Biochemist: What surface of the target does this binder cover?

Structural biologist: It covers a patch of loops, short helical stretches and a little strand, where acidic side chains mingle with aromatic and other nonpolar ones. The target is a Knr4/Smi1-like domain-containing protein from Bacillota. The structures and the changes in binding all come from a computer model assessing predicted interfaces, so nothing here is measured.

Biochemist: The target sequence is: MRTVYEKYMASPIDKGLFCLEHGDITVPYFCYPVNAEPIGFEGCILYCFLPEYGEMVFACNPESCAGQNVYPLAANFGDFIRLILACGTANPVEQIVWMDKRKFEEHMASEEKILTDKQKAAVQQLQRELGLLPMENPFEYVKAIQKGFDGSKIRYSDEYFEVTGREKPS

The starting minibinder, 73 residues long, is: SKWRQEQLAENIAESVREEASNPEEWEEQIERLRKMLAGIEVDLNLRIEGDKLIVEIRAEGSPEINRFIHDLN

Computed backbone of the complex, before any changes:
Amino acid sequence: MRTVYEKYMASPIDKGLFCLEHGDITVPYFCYPVNAEPIGFEGCILYCFLPEYGEMVFACNPESCAGQNVYPLAANFGDFIRLILACGTANPVEQIVWMDKRKFEEHMASEEKILTDKQKAAVQQLQRELGLLPMENPFEYVKAIQKGFDGSKIRYSDEYFEVTGREKPS
Amino acid sequence: SKWRQEQLAENIAESVREEASNPEEWEEQIERLRKMLAGIEVDLNLRIEGDKLIVEIRAEGSPEINRFIHDLN
Repeated sequence: MRTVYEKYMASPIDKGLFCLEHGDITVPYFCYPVNAEPIGFEGCILYCFLPEYGEMVFACNPESCAGQNVYPLAANFGDFIRLILACGTANPVEQIVWMDKRKFEEHMASEEKILTDKQKAAVQQLQRELGLLPMENPFEYVKAIQKGFDGSKIRYSDEYFEVTGREKPS
Repeated sequence: SKWRQEQLAENIAESVREEASNPEEWEEQIERLRKMLAGIEVDLNLRIEGDKLIVEIRAEGSPEINRFIHDLN
């Protein structure tokens, strides 16, 4: 089931070009689930698997503050790659969560989201190596993942509850 | 980036509005948010002036400070 992830990990491509810097969780932010399996980092944002949710890909972002800190982006890693192929990096994929369609389209057209030549080449190489096609409707895909999601199995740390003031589940 | 900073400032303001309805509670929420956001890759300064939240952000390595102002009422 994670064959695409294994191929991705074996690739020599610099994963930082996709906003998925390699690393381990050494000093977790308050919202990182205790059993998260890291895929990569974009600054304080962790992209990960959660064992309780099988193949789903999540983002964990302390900067979303009290609202929603842990949210799914894709049903599996293959779909996550297809989102990256469509959007260029993990960055705009995660941003879909916070935007309506018009704002997302304006954001994607902005000068800041224009890929460098290295990033464009990395996307093309990733597509060739994994044999996957860009997601046709990335905005709608991520919104659909959000709409049906049940976060009750997320295993937050003691720090999460201390900082947010939320009641630990029984 | 400036888009990420603007989003962060909006998230902070929304969190304060959702969790607090008076100046004492606003100050409590700002202190909670300072703790929650400790160690992120920006210099973050939060303060209240009247009924406005002032959010100042400097990205690591940037000389520029961006200021975002949000009404709390």

With that as the baseline, what does Arg4→Lys + Leu8→Lys + Arg32→Ala do?

Structural biologist: In the binder's first helix, Arg4 forms salt bridges with target Glu42 and Glu94 and rests against Gln95, while Leu8 lies against target Glu63. Arg32, in the second helix, grazes target Val163 and Thr164. The variant is predicted to bind far worse, and no reliable complex emerges. Losing arginine's reach or leucine's nonpolar surface could matter, but the mutations can't be separated.

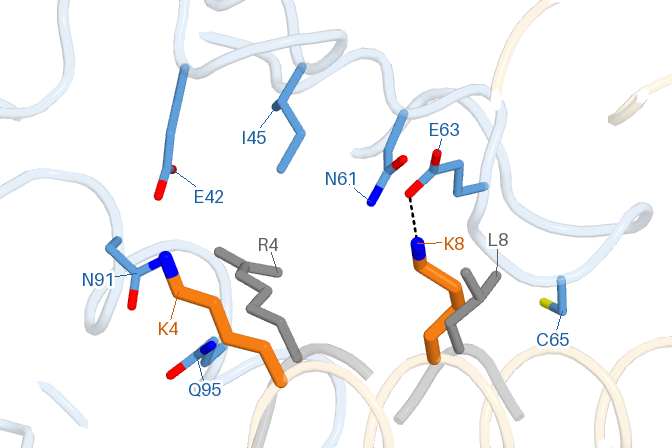
Arg4→Lys + Leu8→Lys near target Glu42, Glu63 and Gln95, with old side chains gray, new ones orange and target residues blue. Only one of the repeated predictions is pictured each time, with dashes for its possible hydrogen bonds; the description keeps to bonds found in a majority of the models.

Biochemist: How about Gln7→Leu + Gly39→Phe?

Structural biologist: Gln7, in the first helix, leans on target Trp98. Gly39, in the loop after the second helix, hydrogen-bonds through its backbone to target Tyr29. This variant underperforms badly in silico and can't be placed with confidence. The loop may not accommodate a bulky ring, though either mutation could be responsible.

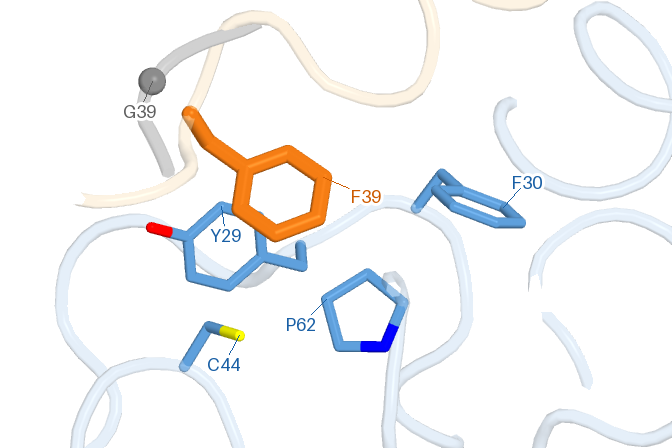
Gly39→Phe laid onto the baseline pose, near target Tyr29 and Phe30.

Biochemist: And Gly39→Glu alone?

Structural biologist: That replaces the same glycine bonded to target Tyr29. It is a poorer predicted binder, with no dependable pose. Since both replacements appear in losing variants, I suspect this spot needs glycine's small size or backbone freedom.

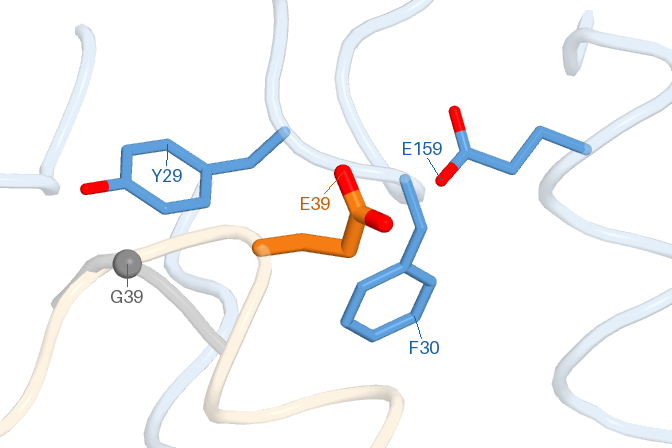
Gly39→Glu laid onto the baseline pose, near target Tyr29, Phe30 and Glu159.

Biochemist: What happens with Ile30→Val + Ile40→Pro?

Structural biologist: Ile30, in the second helix, has no consistent target contact, while Ile40, in the loop, sits against target Tyr29 and Glu63. Predicted binding is much worse, and the docking is uncertain. Proline restricts the backbone and lacks an amide hydrogen, so it may distort the loop, but I can't exclude an effect of the valine.

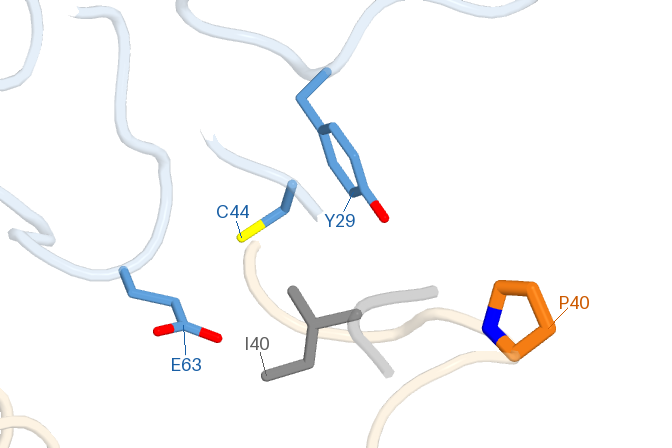
Ile40→Pro laid onto the baseline pose, near target Tyr29, Cys44 and Glu63.

Biochemist: What about Leu8→Lys + Leu37→Arg + Ala38→Leu?

Structural biologist: Leu8 touches target Glu63, Leu37 in the second helix touches target Cys65, and Ala38 in the loop brushes target Tyr29. The result is a far poorer predicted binder with no trustworthy placement. Positive charges might seem suited to an acidic surface, but these two replace leucines whose nonpolar packing probably matters more.

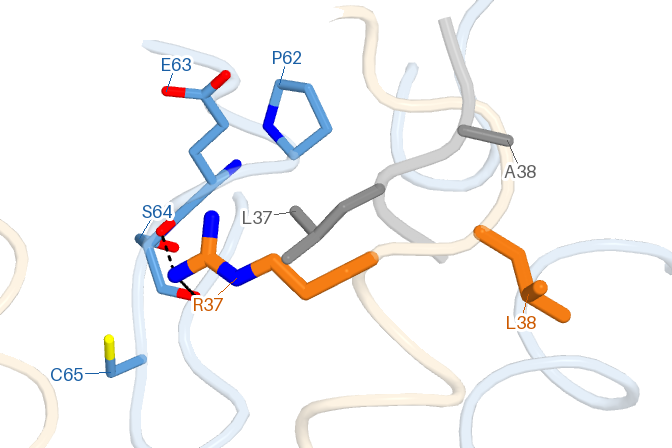
Leu37→Arg + Ala38→Leu near target Pro62, Glu63, Ser64 and Cys65.

Biochemist: And Asn11→His + Leu33→Met + Ala38→Ile?

Structural biologist: Asn11, in the first helix, hydrogen-bonds to the backbone of target Glu63 and fits against Ser64 and Cys65. Leu33, in the second helix, also meets target Cys65, and Ala38 skims target Tyr29. In silico, this underperforms by a wide margin, leaving no clear pose. The fit around that cysteine may be too snug for reshaped side chains.

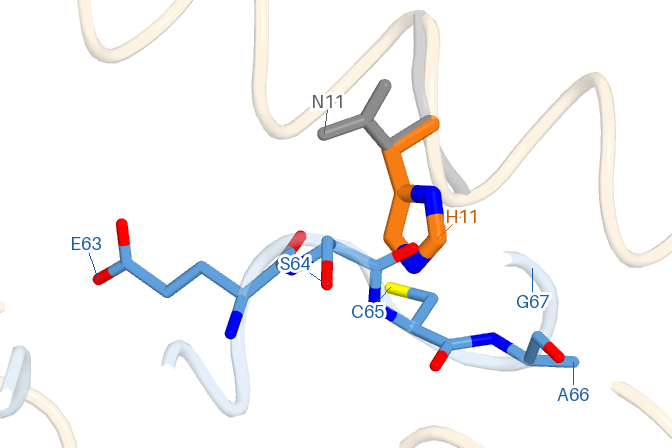
Asn11→His laid onto the baseline pose, near target Glu63, Ser64 and Cys65.

Biochemist: What does Lys35→Arg + Asp51→Leu do?

Structural biologist: Neither Lys35, in the second helix, nor Asp51, in a later loop, keeps contact with the target. The variant is predicted to bind better and becomes the baseline. Arg35 forms a salt bridge with target Glu162 and lies against Val163, although binder Gln7 leaves target Trp98. Leu51 makes no stable contact. Arginine's broad, charged tip is the likelier explanation, but it isn't tested alone.

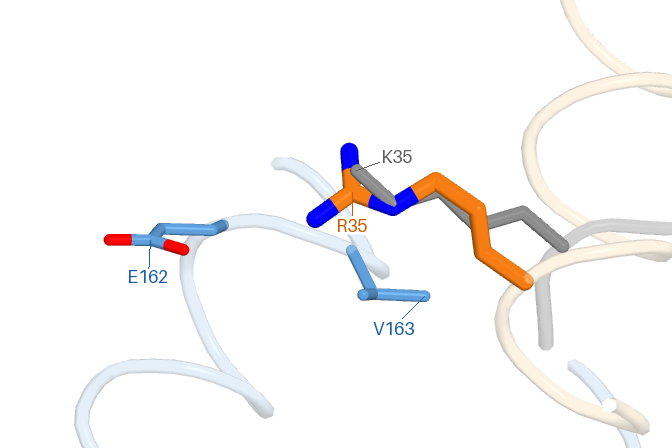
Lys35→Arg near target Glu162 and Val163.

Biochemist: From there, how does Lys2→Tyr + Asn11→Gln fare?

Structural biologist: Lys2, at the start of the first helix, hydrogen-bonds through its backbone to target Glu112. Asn11 bonds to the target's Glu63 backbone and touches Ser64. This is a much poorer predicted binder, without a convincing pose. Glutamine keeps the amide but adds a carbon, so length may matter at position 11, unless the tyrosine is to blame.

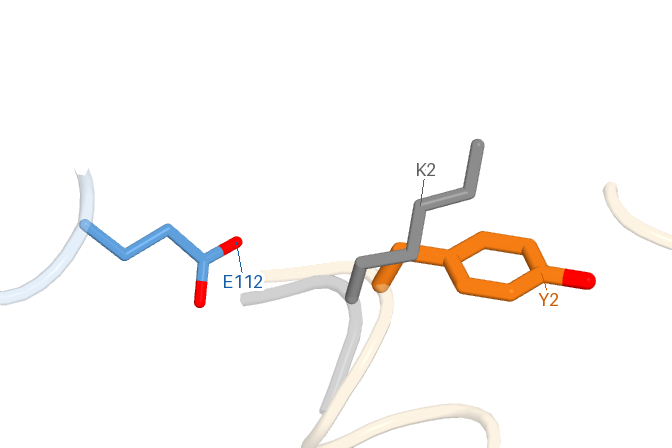
Lys2→Tyr laid onto the baseline pose, near target Glu112.

Biochemist: And Ala38→Asn + Asp43→Glu?

Structural biologist: Ala38 only just reaches target Tyr29, and Asp43, in the first strand, has no regular partner on the target. The variant underperforms in silico. Asn38 still grazes that tyrosine, Glu43 stays out of contact, and binder Arg32 even gains a hydrogen bond to the backbone of target Thr164. The contacts don't explain the loss.

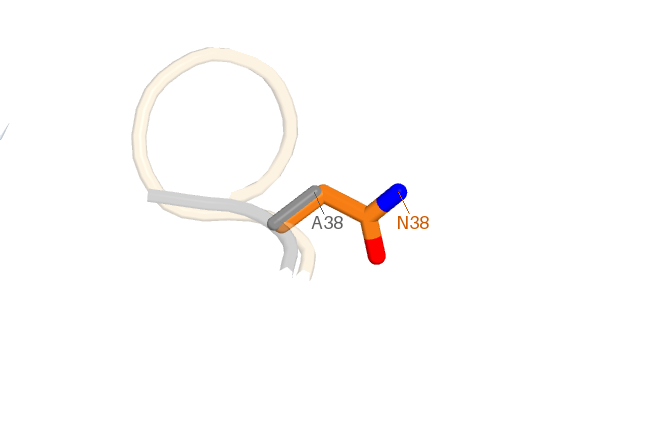
Ala38→Asn, with no target residue close enough to draw.

Biochemist: What about Gln29→Trp?

Structural biologist: Gln29 sits in the second helix without a lasting target contact. This variant outperforms the baseline in silico and replaces it. Trp29 settles against target Ala66 and Thr164, and binder Arg32 gains a hydrogen bond to the backbone of target Glu162. The large ring probably covers surface that glutamine leaves open, and it may steady the nearby arginine.

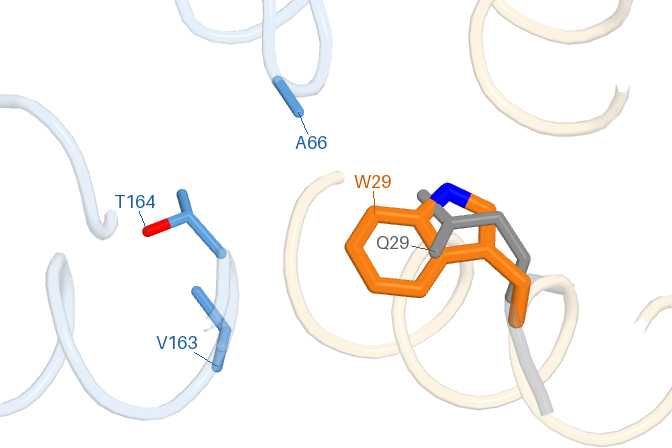
Gln29→Trp near target Ala66, Val163 and Thr164.

Biochemist: How does Val16→Ile + Asn22→Thr + His70→Phe compare?

Structural biologist: These lie in the binder's first helix, a loop and the third strand, respectively, and none consistently touches the target. It is a better predicted binder, so all three carry forward. The new residues also stay off the target, but binder Arg4 now meets target Ile45, and binder Asn11 regains target Cys65. Altered packing within the binder might adjust the first helix, though no single mutation can take the credit.

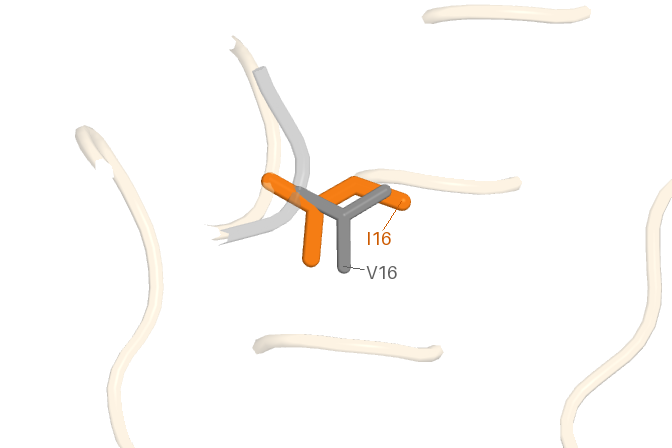
Val16→Ile, with no target residue close enough to draw.

Biochemist: And Leu8→Arg + Asn11→His?

Structural biologist: Leu8 rests on target Glu63, while Asn11 bonds to that residue's backbone and touches target Ser64 and Cys65. The pair is predicted to bind far worse, with no reliable placement. Every variant so far that changes either position does badly, which suggests a close fit, although each carries more than one mutation.

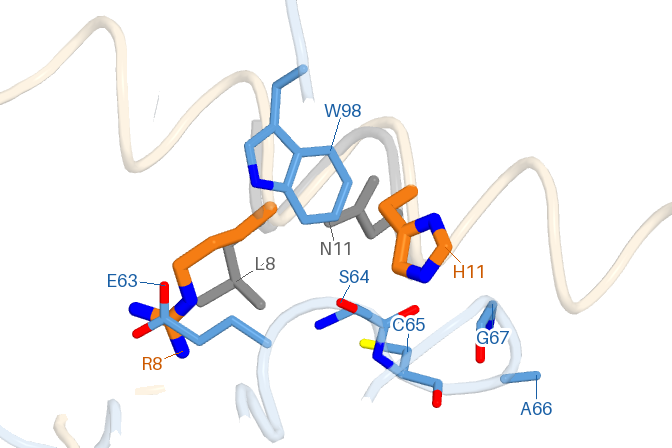
Leu8→Arg + Asn11→His laid onto the baseline pose, near target Glu63, Ser64, Cys65 and Trp98.

Biochemist: What happens with Ile12→Leu + Ser15→Val?

Structural biologist: Both are in the first helix. Ile12 brushes target Cys65, and Ser15 sits against target Ala66, hydrogen-bonding to its backbone. The variant underperforms heavily in silico. Leu12 makes fuller contact with the cysteine, and Val15 still touches the alanine but has no hydroxyl for the bond. Binder Arg4 trades target Ile45 and Glu63 for Glu94 and Gln95, and binder Asn11 loses target Cys65. The added packing apparently can't offset those losses.

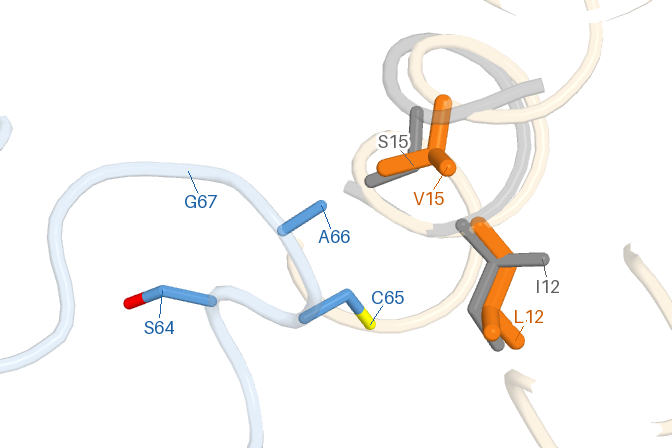
Ile12→Leu + Ser15→Val near target Cys65 and Ala66.

Biochemist: How about Val42→Ala?

Structural biologist: Val42, in the first strand, makes no sustained target contact. Predicted binding is essentially unchanged, so the baseline keeps valine. Ala42 makes none either, which probably explains why trimming the side chain matters so little.

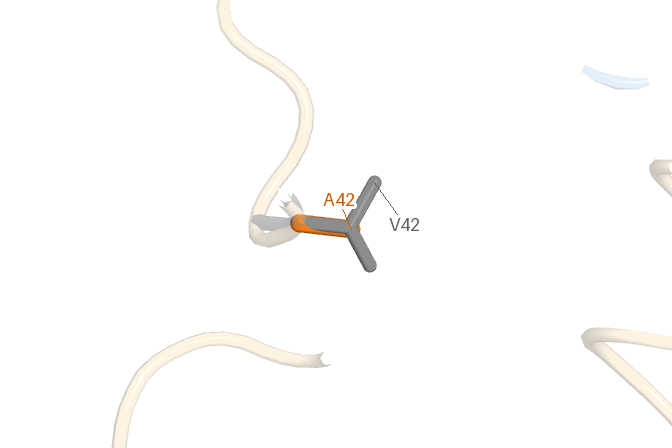
Val42→Ala, with no target residue close enough to draw.

Biochemist: And Ser1→Glu + Arg4→Met?

Structural biologist: Ser1, at the binder's tip, touches target Glu112. Arg4 lies against target Ile45 and forms a salt bridge with Glu63. This is a far poorer predicted binder. Glu1 gains a hydrogen bond to target Gln95 and a salt bridge with Lys113, but sits near the negative Glu112. Met4 merely grazes target Gln95. Binder Asn11 also loses target Cys65, and binder Ile40 loses its backbone hydrogen bond to target Tyr29. Charge repulsion and the missing arginine may both contribute.

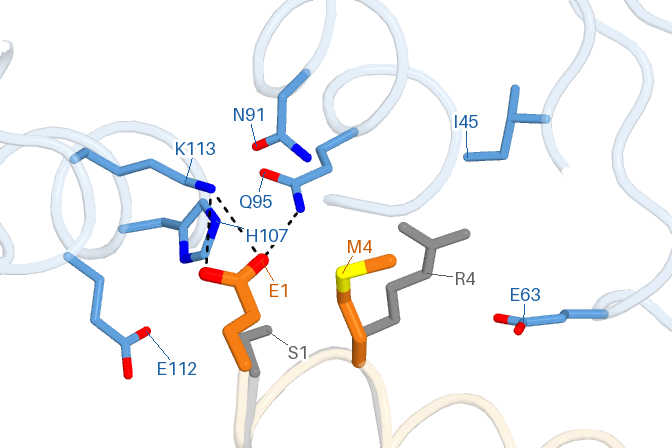
Ser1→Glu + Arg4→Met near target Ile45, Glu63, Gln95, Glu112 and Lys113.

Biochemist: What does Arg4→Val + Ile40→Leu do?

Structural biologist: Arg4 holds target Ile45 and Glu63, while Ile40 touches target Tyr29 and Cys44 and bonds to the tyrosine through its backbone. The variant is predicted to bind much worse. Neither new residue keeps a target contact, the binder shifts, and its Asn11 and Ser15 lose target Cys65 and Ala66, respectively. The two original residues may together hold the binder in register.

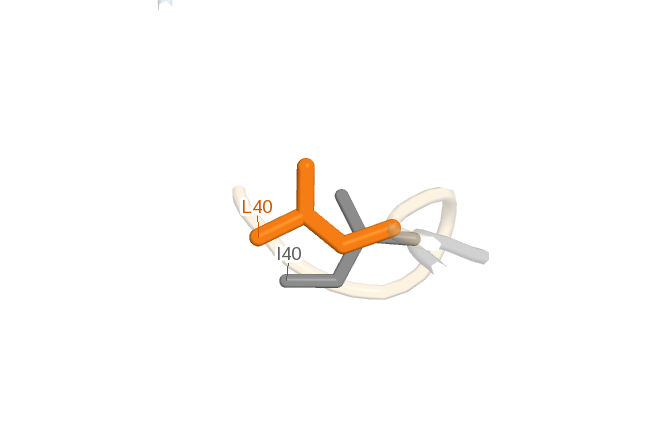
Ile40→Leu, with the old binder laid onto the new pose and no target residue close enough to draw.

Biochemist: What about Trp3→Leu + Arg4→Ser?

Structural biologist: Trp3, in the first helix, nestles among target Gln95, Trp98, Met99 and His107, and Arg4 engages target Ile45 and Glu63. The variant underperforms in silico. Leu3 instead touches target Glu63 and makes a backbone hydrogen bond to it, Ser4 has no stable partner, and binder Asn11 loses target Cys65. The smaller side chains probably can't replace the ring's coverage and the salt bridge.

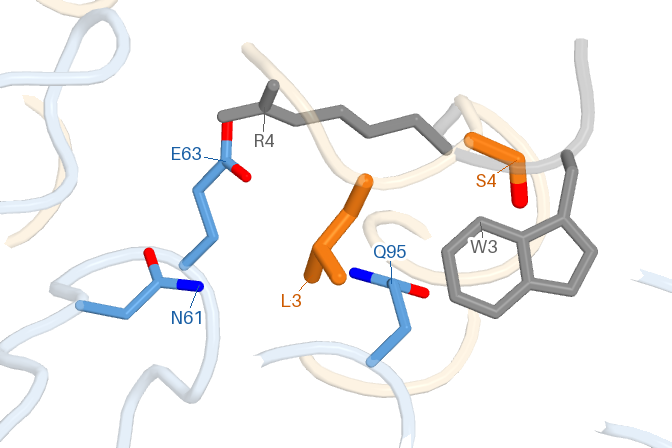
Trp3→Leu + Arg4→Ser near target Asn61, Glu63 and Gln95, with the old binder laid onto the new pose.

Biochemist: And Trp29→Gln + Arg32→Ile?

Structural biologist: Trp29 covers target Ala66 and Thr164. Arg32 hydrogen-bonds to the backbones of target Glu162 and Val163 and rests on that valine. Predicted binding is worse. Gln29 falls out of contact, Ile32 keeps only the packing, and binder Ser15 stops packing against target Ala66. That agrees with the earlier gain from tryptophan, though the lost hydrogen bonds may count too.

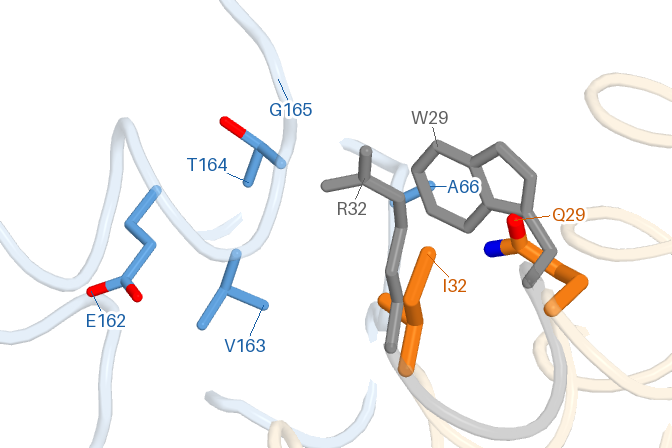
Trp29→Gln + Arg32→Ile near target Ala66, Glu162, Val163 and Thr164.

Biochemist: Which design comes out best overall?

Structural biologist: The one carrying Val16→Ile + Asn22→Thr + Gln29→Trp + Lys35→Arg + Asp51→Leu + His70→Phe. It is predicted to bind far better than the start, and its interface is modelled with confidence. Its sequence is: SKWRQEQLAENIAESIREEASTPEEWEEWIERLRRMLAGIEVDLNLRIEGLKLIVEIRAEGSPEINRFIFDLN

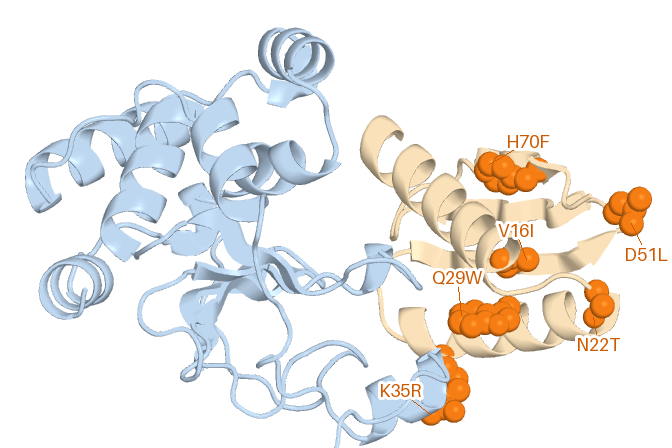
The whole final complex, with the target pale blue, the binder pale orange and side chains that differ from the start as orange spheres.

Biochemist: So what does this target want from a binder?

Structural biologist: The predictions favor two helices closing around the target stretch from Glu63 to Ala66. On the binder, that means nonpolar Leu8, Leu33, Met36 and Leu37 for packing, with small polar Asn11 and Ser15 bonding to the target's backbone. They also favor a large aromatic at position 3, arginine at 4 for target Ile45 and Glu63, and binder Gly39 and Ile40 beside target Tyr29.

The modelled interface grows around target Glu162 to Thr164, which suits tryptophan at binder position 29 and arginines at 32 and 35. Mutations outside the interface may help indirectly.

Most of this evidence comes from combined mutations, so it is firmest for Trp29 and Gly39. With that caution, the predictions argue against charging binder positions 8 and 37, enlarging 11 or 39, removing the hydroxyl at 15, or replacing Arg4 or Ile40, even with close chemical relatives.